# A nanobody interface on an ABC-type quaternary amine transporter

The surface that the binder covers on this bacterial ABC-type quaternary amine transporter is built from loops, helices and a short strand, with aromatic and aliphatic side chains lying among charged ones. The structures are computed rather than measured, as is every judgment of whether a swap strengthens, weakens or maintains binding.

Target: MIPVLKNINLDIQQGEFISLVGPSGCGKTTTLRIIADLISPSSGTVLIGGQTPRQARLQRRYGMVFQSAVLYDWRTVIKNVMLPLEIMKLPRQEQLQRAEAMLDMVGLKDYATHYPGQLSGGMQQRVGIARALALKPDILLMDEPFSALDEFTREKLHEDLLQIWQKTHKTIVFVTHNIAEAVYLSDRVCVMSPHPGRISNIIEIGLPRPRNPQAKTSATFSAYVNLVRSSFEGV

Starting nanobody: QVQLVESGGGLVQAGDSLRLSCAASGRTDSIDIMGWFRQAPGKERERVASILVSDDSTDYADSVKGRFTISRDNAKRTLYLQMNTLKPEDTAVYYCAAGELYFPPYWGQGTQVTVSS

The predicted pose of the binder on its target:
């Protein structure tokens, strides 16, 4: 079944952290794939830093992290991280240096020669993040990247991702069904509704940067979570 | 977005050679890695060989090194597996796979290779 999307109009600012939230079947993943230029939109216009999805894909500006770790089990951890650099034909010494730096950044320096099957799910996701960052992409696209992980692993990866974002000022598009996750991470939360798939609201999150984990217990955080939740009405 | 169609399977005798082909169609410009996999009855799918599109570097399972050769013809959008000195243990359904970086691979429907005594 091909999802129906109605007038998806989205202008994502450079350096912005934006989340897409909504119930199953609302077109969150389809919208992300349009942004990645993997499928054509039925209608509407998407811009990312003033560029069309096709312009960004042709310039290799994207790194992607999928819901399940999509690592090649026959390659070591470091060779999985090096793969985008091999494809772009960077010098071998530079490939190794970048892959090592990215593994260090995600806390997996000592696992470079391991295979994906020797890692926990959370560790595999960190390898996926390191791989996506290795090209130094301007835009990071994440499709429910933490949904299969336990709560403690997820919270740690939230902080890791925010640290990376803070250091690098990348544009992040983050698909999730978890409202609290979207509010905590994002500058804006884009609420999607199904039947047809559409953007029903865009909520600016005024929580301070850098995010503080203790903010998750604040009244202000709860108010934003409730605002996003109430925006699902009209389904 | 990418369709893969395998051909060239069949029934052969031990010691024979066979060449598998995989035609790729659709949006193939984003494919980064290709490979051959096989699945014998009651076993899990295993990698046979893989090739990087960028530089044609190859990697083989130990069980087929020296006997099988993976290659591709970029102009024809076709992946090949030359299988020499076939053994009964090589009996399986052979699948072509194509990977885009970050995404699950595309799979063909498979072609049966049966190697008899």
């Amino acid at each position: 079944m091909i999802p129906v999307l109605k007038n998806i109009n989205l202008d994502i600012q450079q350096g912005e952290f934006i989340s897409l939230v909504g119930p199953s079947g609302c077109g969150k993943t389809t919208t992300l794939r349009i942004i990645a230029d993997l499928i054509s939109p039925s209608s509407g216009t998407v811009l990312i830093g003033g560029q069309t999805p096709r312009q960004a894909r042709l310039q290799r500006r994207y790194g992607m992290v999928f819901q399940s770790a999509v690592l090649y089990d026959w390659r070591t951890v470091i060779k999985n991280v090096m793969l985008p650099l091999e494809i772009m034909k960077l010098p071998r010494q530079e490939q190794l240096q970048r892959a090592e730096a990215m593994l260090d950044m995600v806390g997996l320096k000592d696992y470079a020669t391991h295979y994906p099957g020797q890692l926990s799910g959370g560790m595999q996701q960190r390898v996926g993040i390191a791989r996506a960052l290795a090209l130094k992409p301007d835009i990071l696209l994440m499709d429910e990247p933490f949904s299969a992980l336990d709560e403690f692993t997820r919270e740690k990866l939230h902080e890791d991702l925010l640290q990376i974002w803070q250091k690098t000022h990348k544009t992040i598009v983050f698909v999730t069904h978890n409202i609290a996750e979207a509010v905590y991470l994002s500058d804006r939360v884009c609420v999607m509704s199904p039947h047809p798939g559409r953007i029903s609201n865009i909520i600016e999150i005024g929580l301070p940067r850098p995010r503080n984990p203790q903010a998750k217990t604040s009244a202000t955080f709860s108010a934003y979570v409730n605002l996003v939740r109430s925006s699902f009405e009209g389904v | 977005q990418v369709q893969l169609v395998e051909s060239g399977g069949g029934l052969v005798q031990a010691g024979d050679s066979l060449r598998l082909s995989c035609a790729a169609s659709g949006r193939t410009d984003s494919i980064d890695i290709m490979g051959w996999f096989r699945q014998a009855p009651g076993k899990e799918r295993e990698r046979v060989a893989s090739i990087l599109v960028s530089d044609d570097s190859t990697d083989y399972a130990d069980s087929v090194k020296g006997r099988f050769t993976i290659s591709r013809d970029n102009a024809k959008r076709t992946l090949y597996l030359q299988m020499n000195t076939l053994k009964p243990e090589d009996t399986a359904v052979y699948y072509c796979a194509a990977g885009e970086l970050y995404f699950p691979p595309y799979w063909g429907q498979g072609t049966q290779v049966t190697v008899s005594s």

Numbering is sequential along each chain and follows no antibody scheme. Each variant is made from, and compared with, the reference: the best design so far.

## CDR1 and the CDR3 tip

The first variant is Asp29→Ser, at a CDR1 residue that only grazes target Arg57. It is predicted to perform on a par with the reference, which is retained. Serine makes no lasting contact, while binder Pro105 gains one with target Tyr72. The aspartate probably contributes little in this pose.

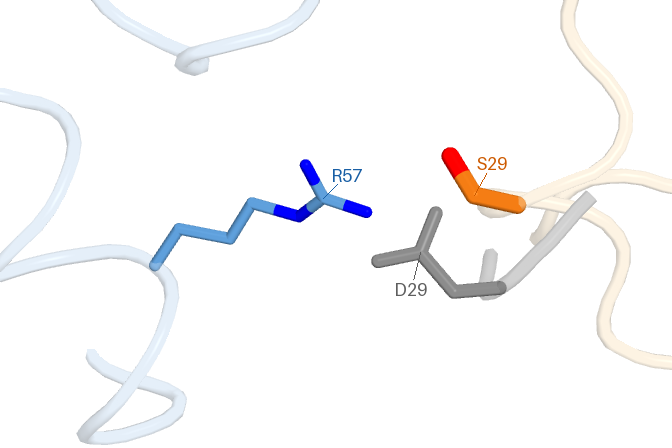
Asp29→Ser near target Arg57, with the old side chain gray, the new one orange and target residues blue. Dashes in these pictures mark polar contacts in a single prediction; the text follows the consensus of the predictions, so the two can differ.

Tyr102→His alters a CDR3 residue that lies against target Gly63, Met64, Arg131 and Ala132. The swap is computed to harm binding and is dropped. No reliable pose emerges, but the smaller, more polar ring may fill this site less well.

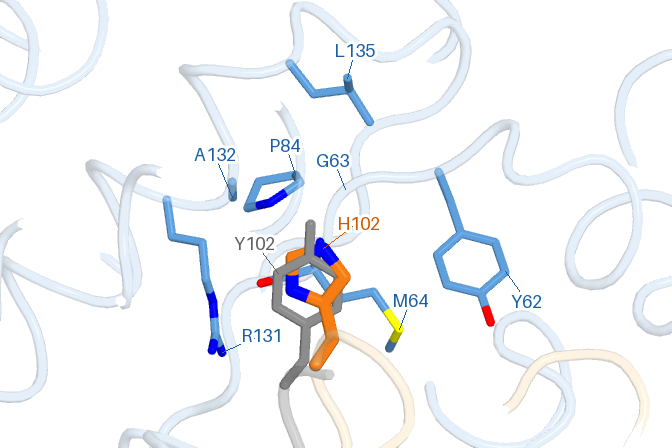
Tyr102→His among target Gly63, Met64, Arg131 and Ala132.

Phe103→Asn replaces the neighboring ring, which rests on target Leu38, Met64 and Phe66. It yields a binder expected to grip about as firmly, and the reference stands. The pose is uncertain, so the result only hints that an aromatic ring is dispensable here.

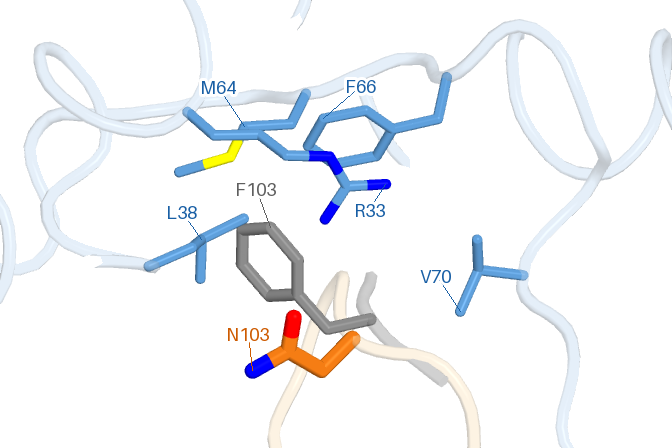
Phe103→Asn beside target Leu38, Met64 and Phe66.

Ile33→Leu reshapes a CDR1 side chain that touches target Tyr72. The predicted interaction is essentially unaffected, and isoleucine stays. Leucine also reaches target Trp74 and Leu83, while Tyr72 gains a hydrogen bond with the backbone of binder Phe103 and a contact with binder Pro105. These additions bring no evident advantage.

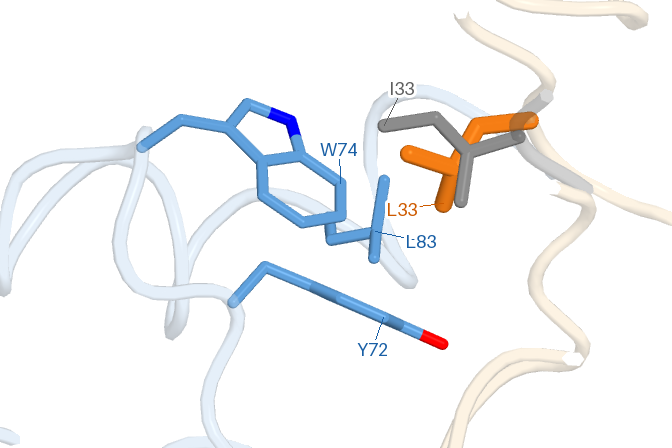
Ile33→Leu with target Tyr72, Trp74 and Leu83.

Arg27→Ser/Leu101→Val changes both loops. Arg27 forms a salt bridge with target Asp37 and hydrogen bonds to the backbone of Asp37 and Leu38, but sits near the like charges of Arg54 and Arg57. Binder Leu101 contacts target Leu83, Pro84 and Ile87. This form is modelled as level with the reference and is not adopted. Lost attraction and relieved repulsion might cancel, though the pose is unreliable and the swaps cannot be separated.

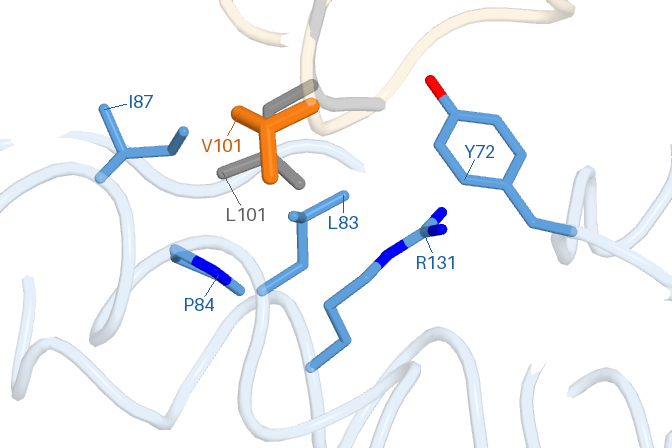
Leu101→Val near target Leu83, Pro84 and Ile87.

## CDR2 and the region around target Met64

Asp59→Ile alters a CDR2 residue with no persistent target contact. The swap is predicted to be detrimental and is discarded. The variant cannot be placed with confidence, and the contacts do not explain the loss.

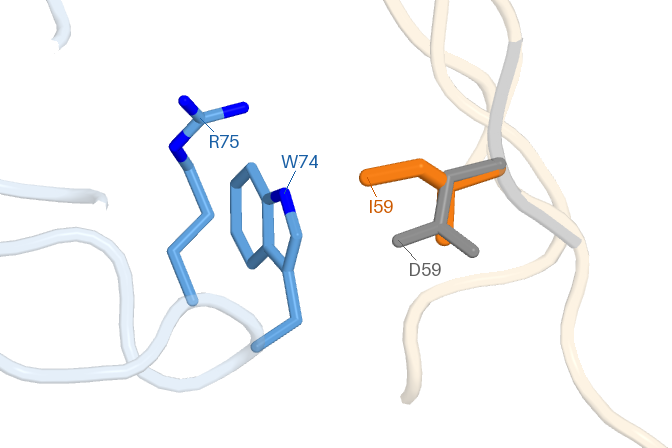
Asp59→Ile, laid onto the earlier design's pose, with target Trp74 and Arg75.

Phe103→Leu returns to the ring on target Leu38, Met64 and Phe66. The resulting binder is expected to grip more firmly and becomes the reference. Leucine keeps Leu38 and Phe66 but gives up Met64. In CDR1, Arg27 now nestles against target Asp37, and Asp29 forms a salt bridge with target Arg54. A less bulky side chain may let the nanobody seat itself better.

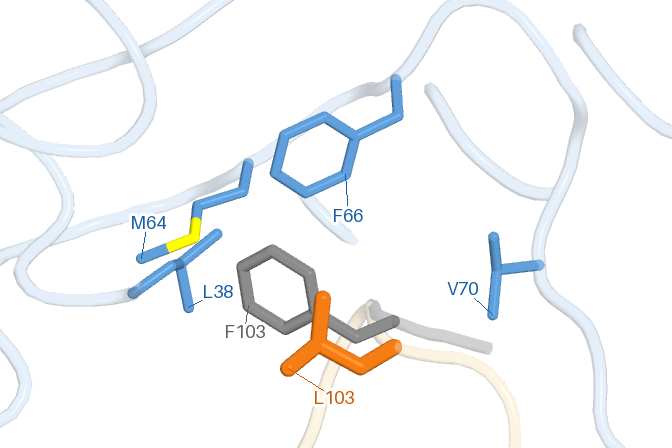
Phe103→Leu with target Leu38, Met64 and Phe66.

Tyr102→Pro removes the ring that meets target Gly63, Met64, Arg131 and Ala132. The computed interaction suffers badly, so tyrosine stays. No dependable pose is found. Like histidine, proline probably underfills the site, and it may also distort the loop by restricting its backbone.

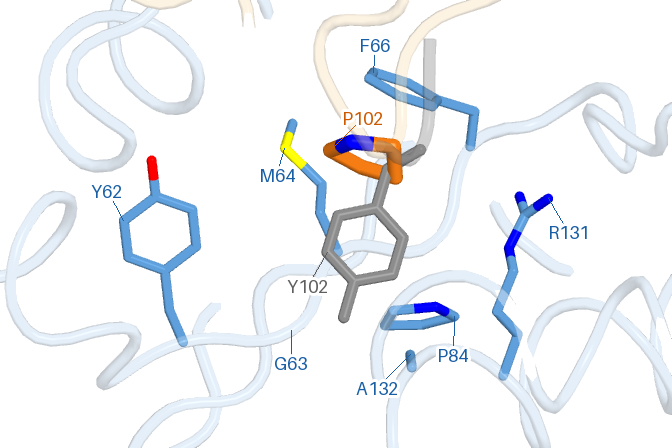
Tyr102→Pro among target Gly63, Met64, Arg131 and Ala132.

## The face bearing target Arg60, Tyr72 and Trp74

Asp32→Phe replaces a CDR1 residue that forms a salt bridge with target Arg60 and touches Ile87. This form is predicted to perform far worse than the reference and is rejected. Its pose is unresolved, but phenylalanine cannot pair with the arginine's charge, a likely cause of the loss.

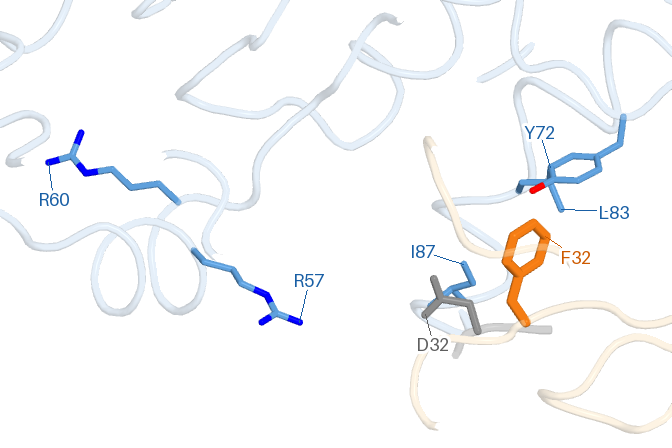
Asp32→Phe near target Arg60 and Ile87.

Asp32→Ile/Ile33→Ser removes the same aspartate along with the isoleucine that touches target Tyr72. The pair is computed to be very harmful and is also set aside. Again there is no trustworthy pose. Both variants lacking Asp32 fare poorly, consistent with a need for its charge, although shortening residue 33 may contribute here.

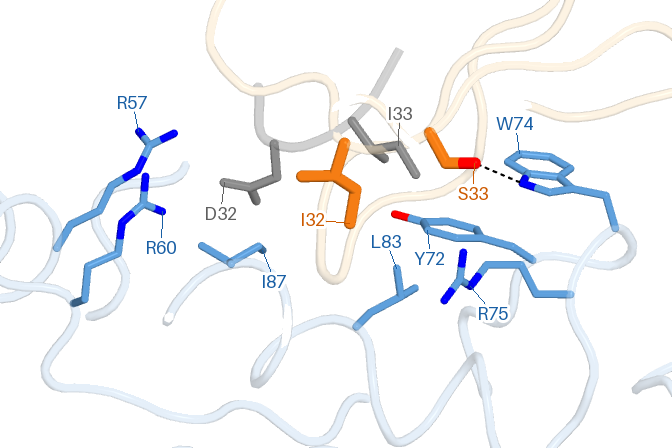
Asp32→Ile/Ile33→Ser with target Arg60, Tyr72, Trp74 and Ile87.

Gly99→Leu adds a side chain where CDR3 only brushes target Tyr72. It yields a binder with a firmer predicted grip, which takes over as the reference. Leucine lies against both Tyr72 and Trp74, while binder Ile33 trades Tyr72 for target Leu83. The new side chain probably buries aromatic surface that glycine leaves uncovered.

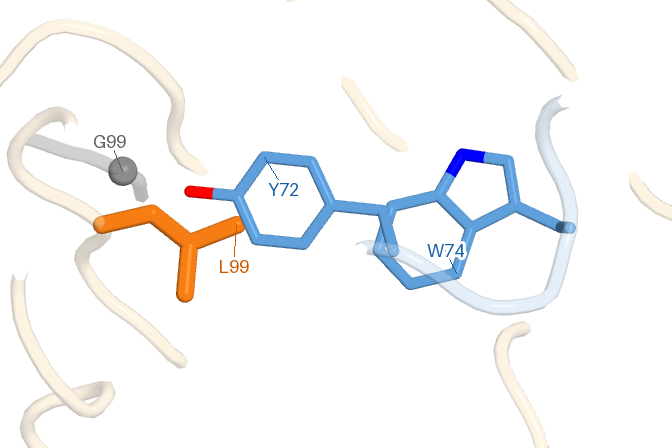
Gly99→Leu beside target Tyr72 and Trp74.

## The CDR3 tip and the rim at target Lys89

Leu103→Gly strips away the side chain touching target Leu38 and Phe66. The modelled interaction suffers severely, and leucine is kept. Glycine makes only glancing contact with Phe66 and Val70, and binder Pro104 loses its hold on Val70. An unfilled space and a more flexible loop are both plausible causes.

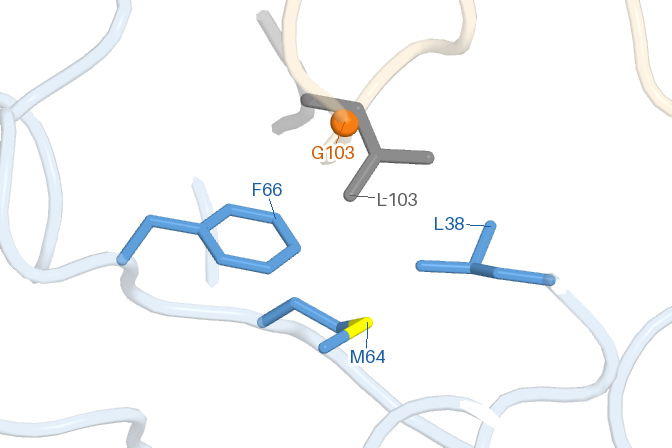
Leu103→Gly with target Leu38, Met64 and Phe66.

Leu103→Gln puts a polar side chain of similar size against the same Leu38 and Phe66. This form is predicted to match the reference, which remains in place. Glutamine retains only Leu38, and binder Arg27 lies less snugly against target Asp37. Taken with the asparagine variant, this suggests that having a side chain of moderate size matters more here than hydrophobicity.

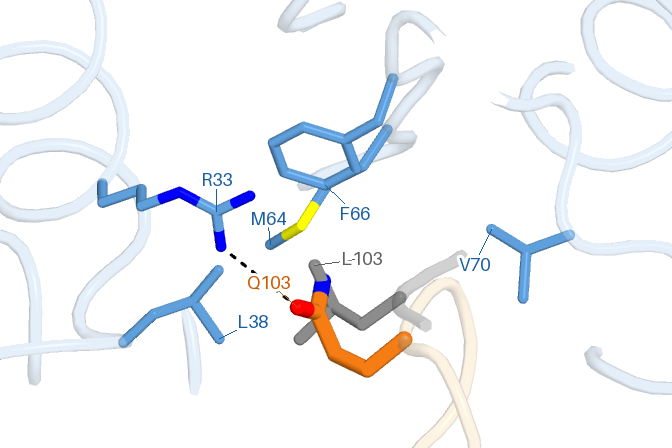
Leu103→Gln with target Leu38, Met64 and Phe66.

Leu101→Phe/Leu103→Phe enlarges both leucines flanking Tyr102, the first touching target Leu83, Pro84 and Ile87, the second Leu38 and Phe66. The combination is computed to damage binding greatly and is not kept. No pose is well supported, though crowding is plausible. Phenylalanine has already compared unfavorably with leucine at 103, so position 101 cannot be assigned the whole loss.

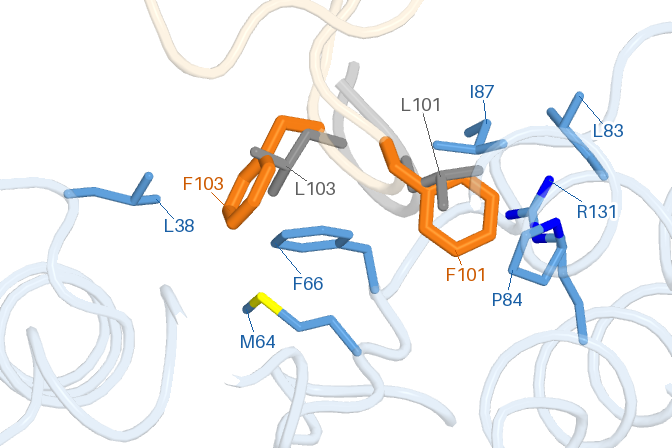
Leu101→Phe/Leu103→Phe with target Leu38, Phe66, Leu83, Pro84 and Ile87.

Asp55→Thr/Pro104→Glu changes a CDR2 residue lying against target Lys89 and a CDR3 residue resting on target Val70. The variant is expected to grip more firmly and becomes the reference. Each new side chain keeps its predecessor's partner, and binder Ile33 regains target Tyr72. The contacts offer little explanation for the gain, and neither swap can be credited alone.

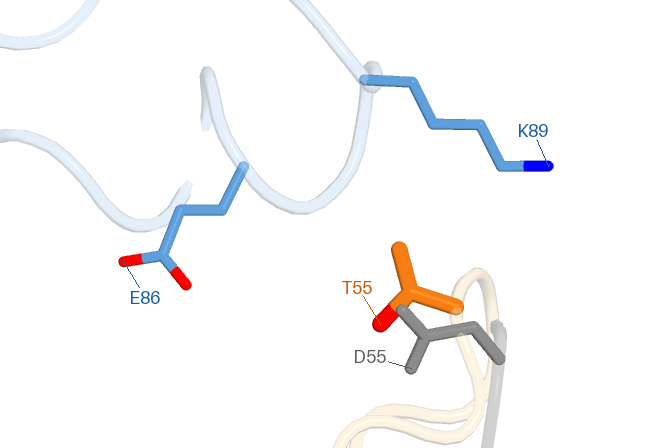
Asp55→Thr beside target Glu86 and Lys89.

## The assembled interface

The best design carries Asp55→Thr/Gly99→Leu/Phe103→Leu/Pro104→Glu. It is predicted to bind far better than the starting nanobody, and its interface is modelled with moderate confidence.

Final nanobody: QVQLVESGGGLVQAGDSLRLSCAASGRTDSIDIMGWFRQAPGKERERVASILVSTDSTDYADSVKGRFTISRDNAKRTLYLQMNTLKPEDTAVYYCAALELYLEPYWGQGTQVTVSS

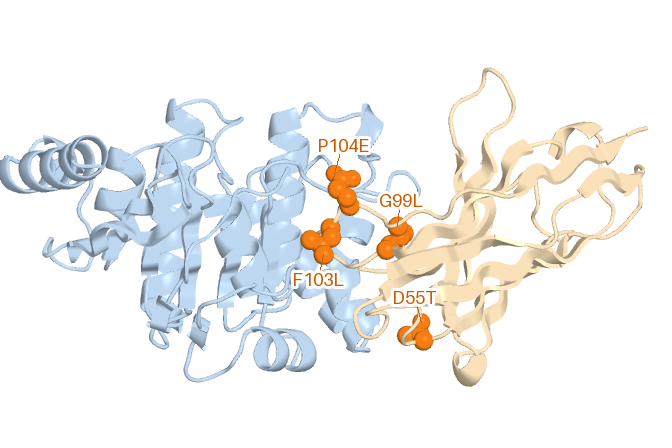
The final complex, with the target pale blue, the binder pale orange and the side chains that differ from the start as orange spheres.

## What the target wants from a binder

The predictions favor a central CDR3 with tyrosine at 102, against target Gly63, Met64, Arg131 and Ala132, and leucine at 99, covering target Tyr72 and Trp74. They prefer a medium-sized side chain at 103, leucine or glutamine, beside target Leu38. Aliphatic residues at 33 and 101 meet the region around target Leu83, and the framework residues Phe37 and Arg47, never varied, rest on target Trp74.

Around this core, the favored design answers the target's arginines with acidic residues. Binder Asp32, paired with Arg60, has the strongest support. Asp29 pairs with Arg54 and Glu100 with Arg57, although the first appears dispensable in the starting design and the second is untested. Thr55 and Glu104 are supported only as a pair.

The predictions argue against hydrophobic replacements for Asp32, histidine or proline at 102, glycine at 103, phenylalanines at 101 and 103 together, and isoleucine at 59.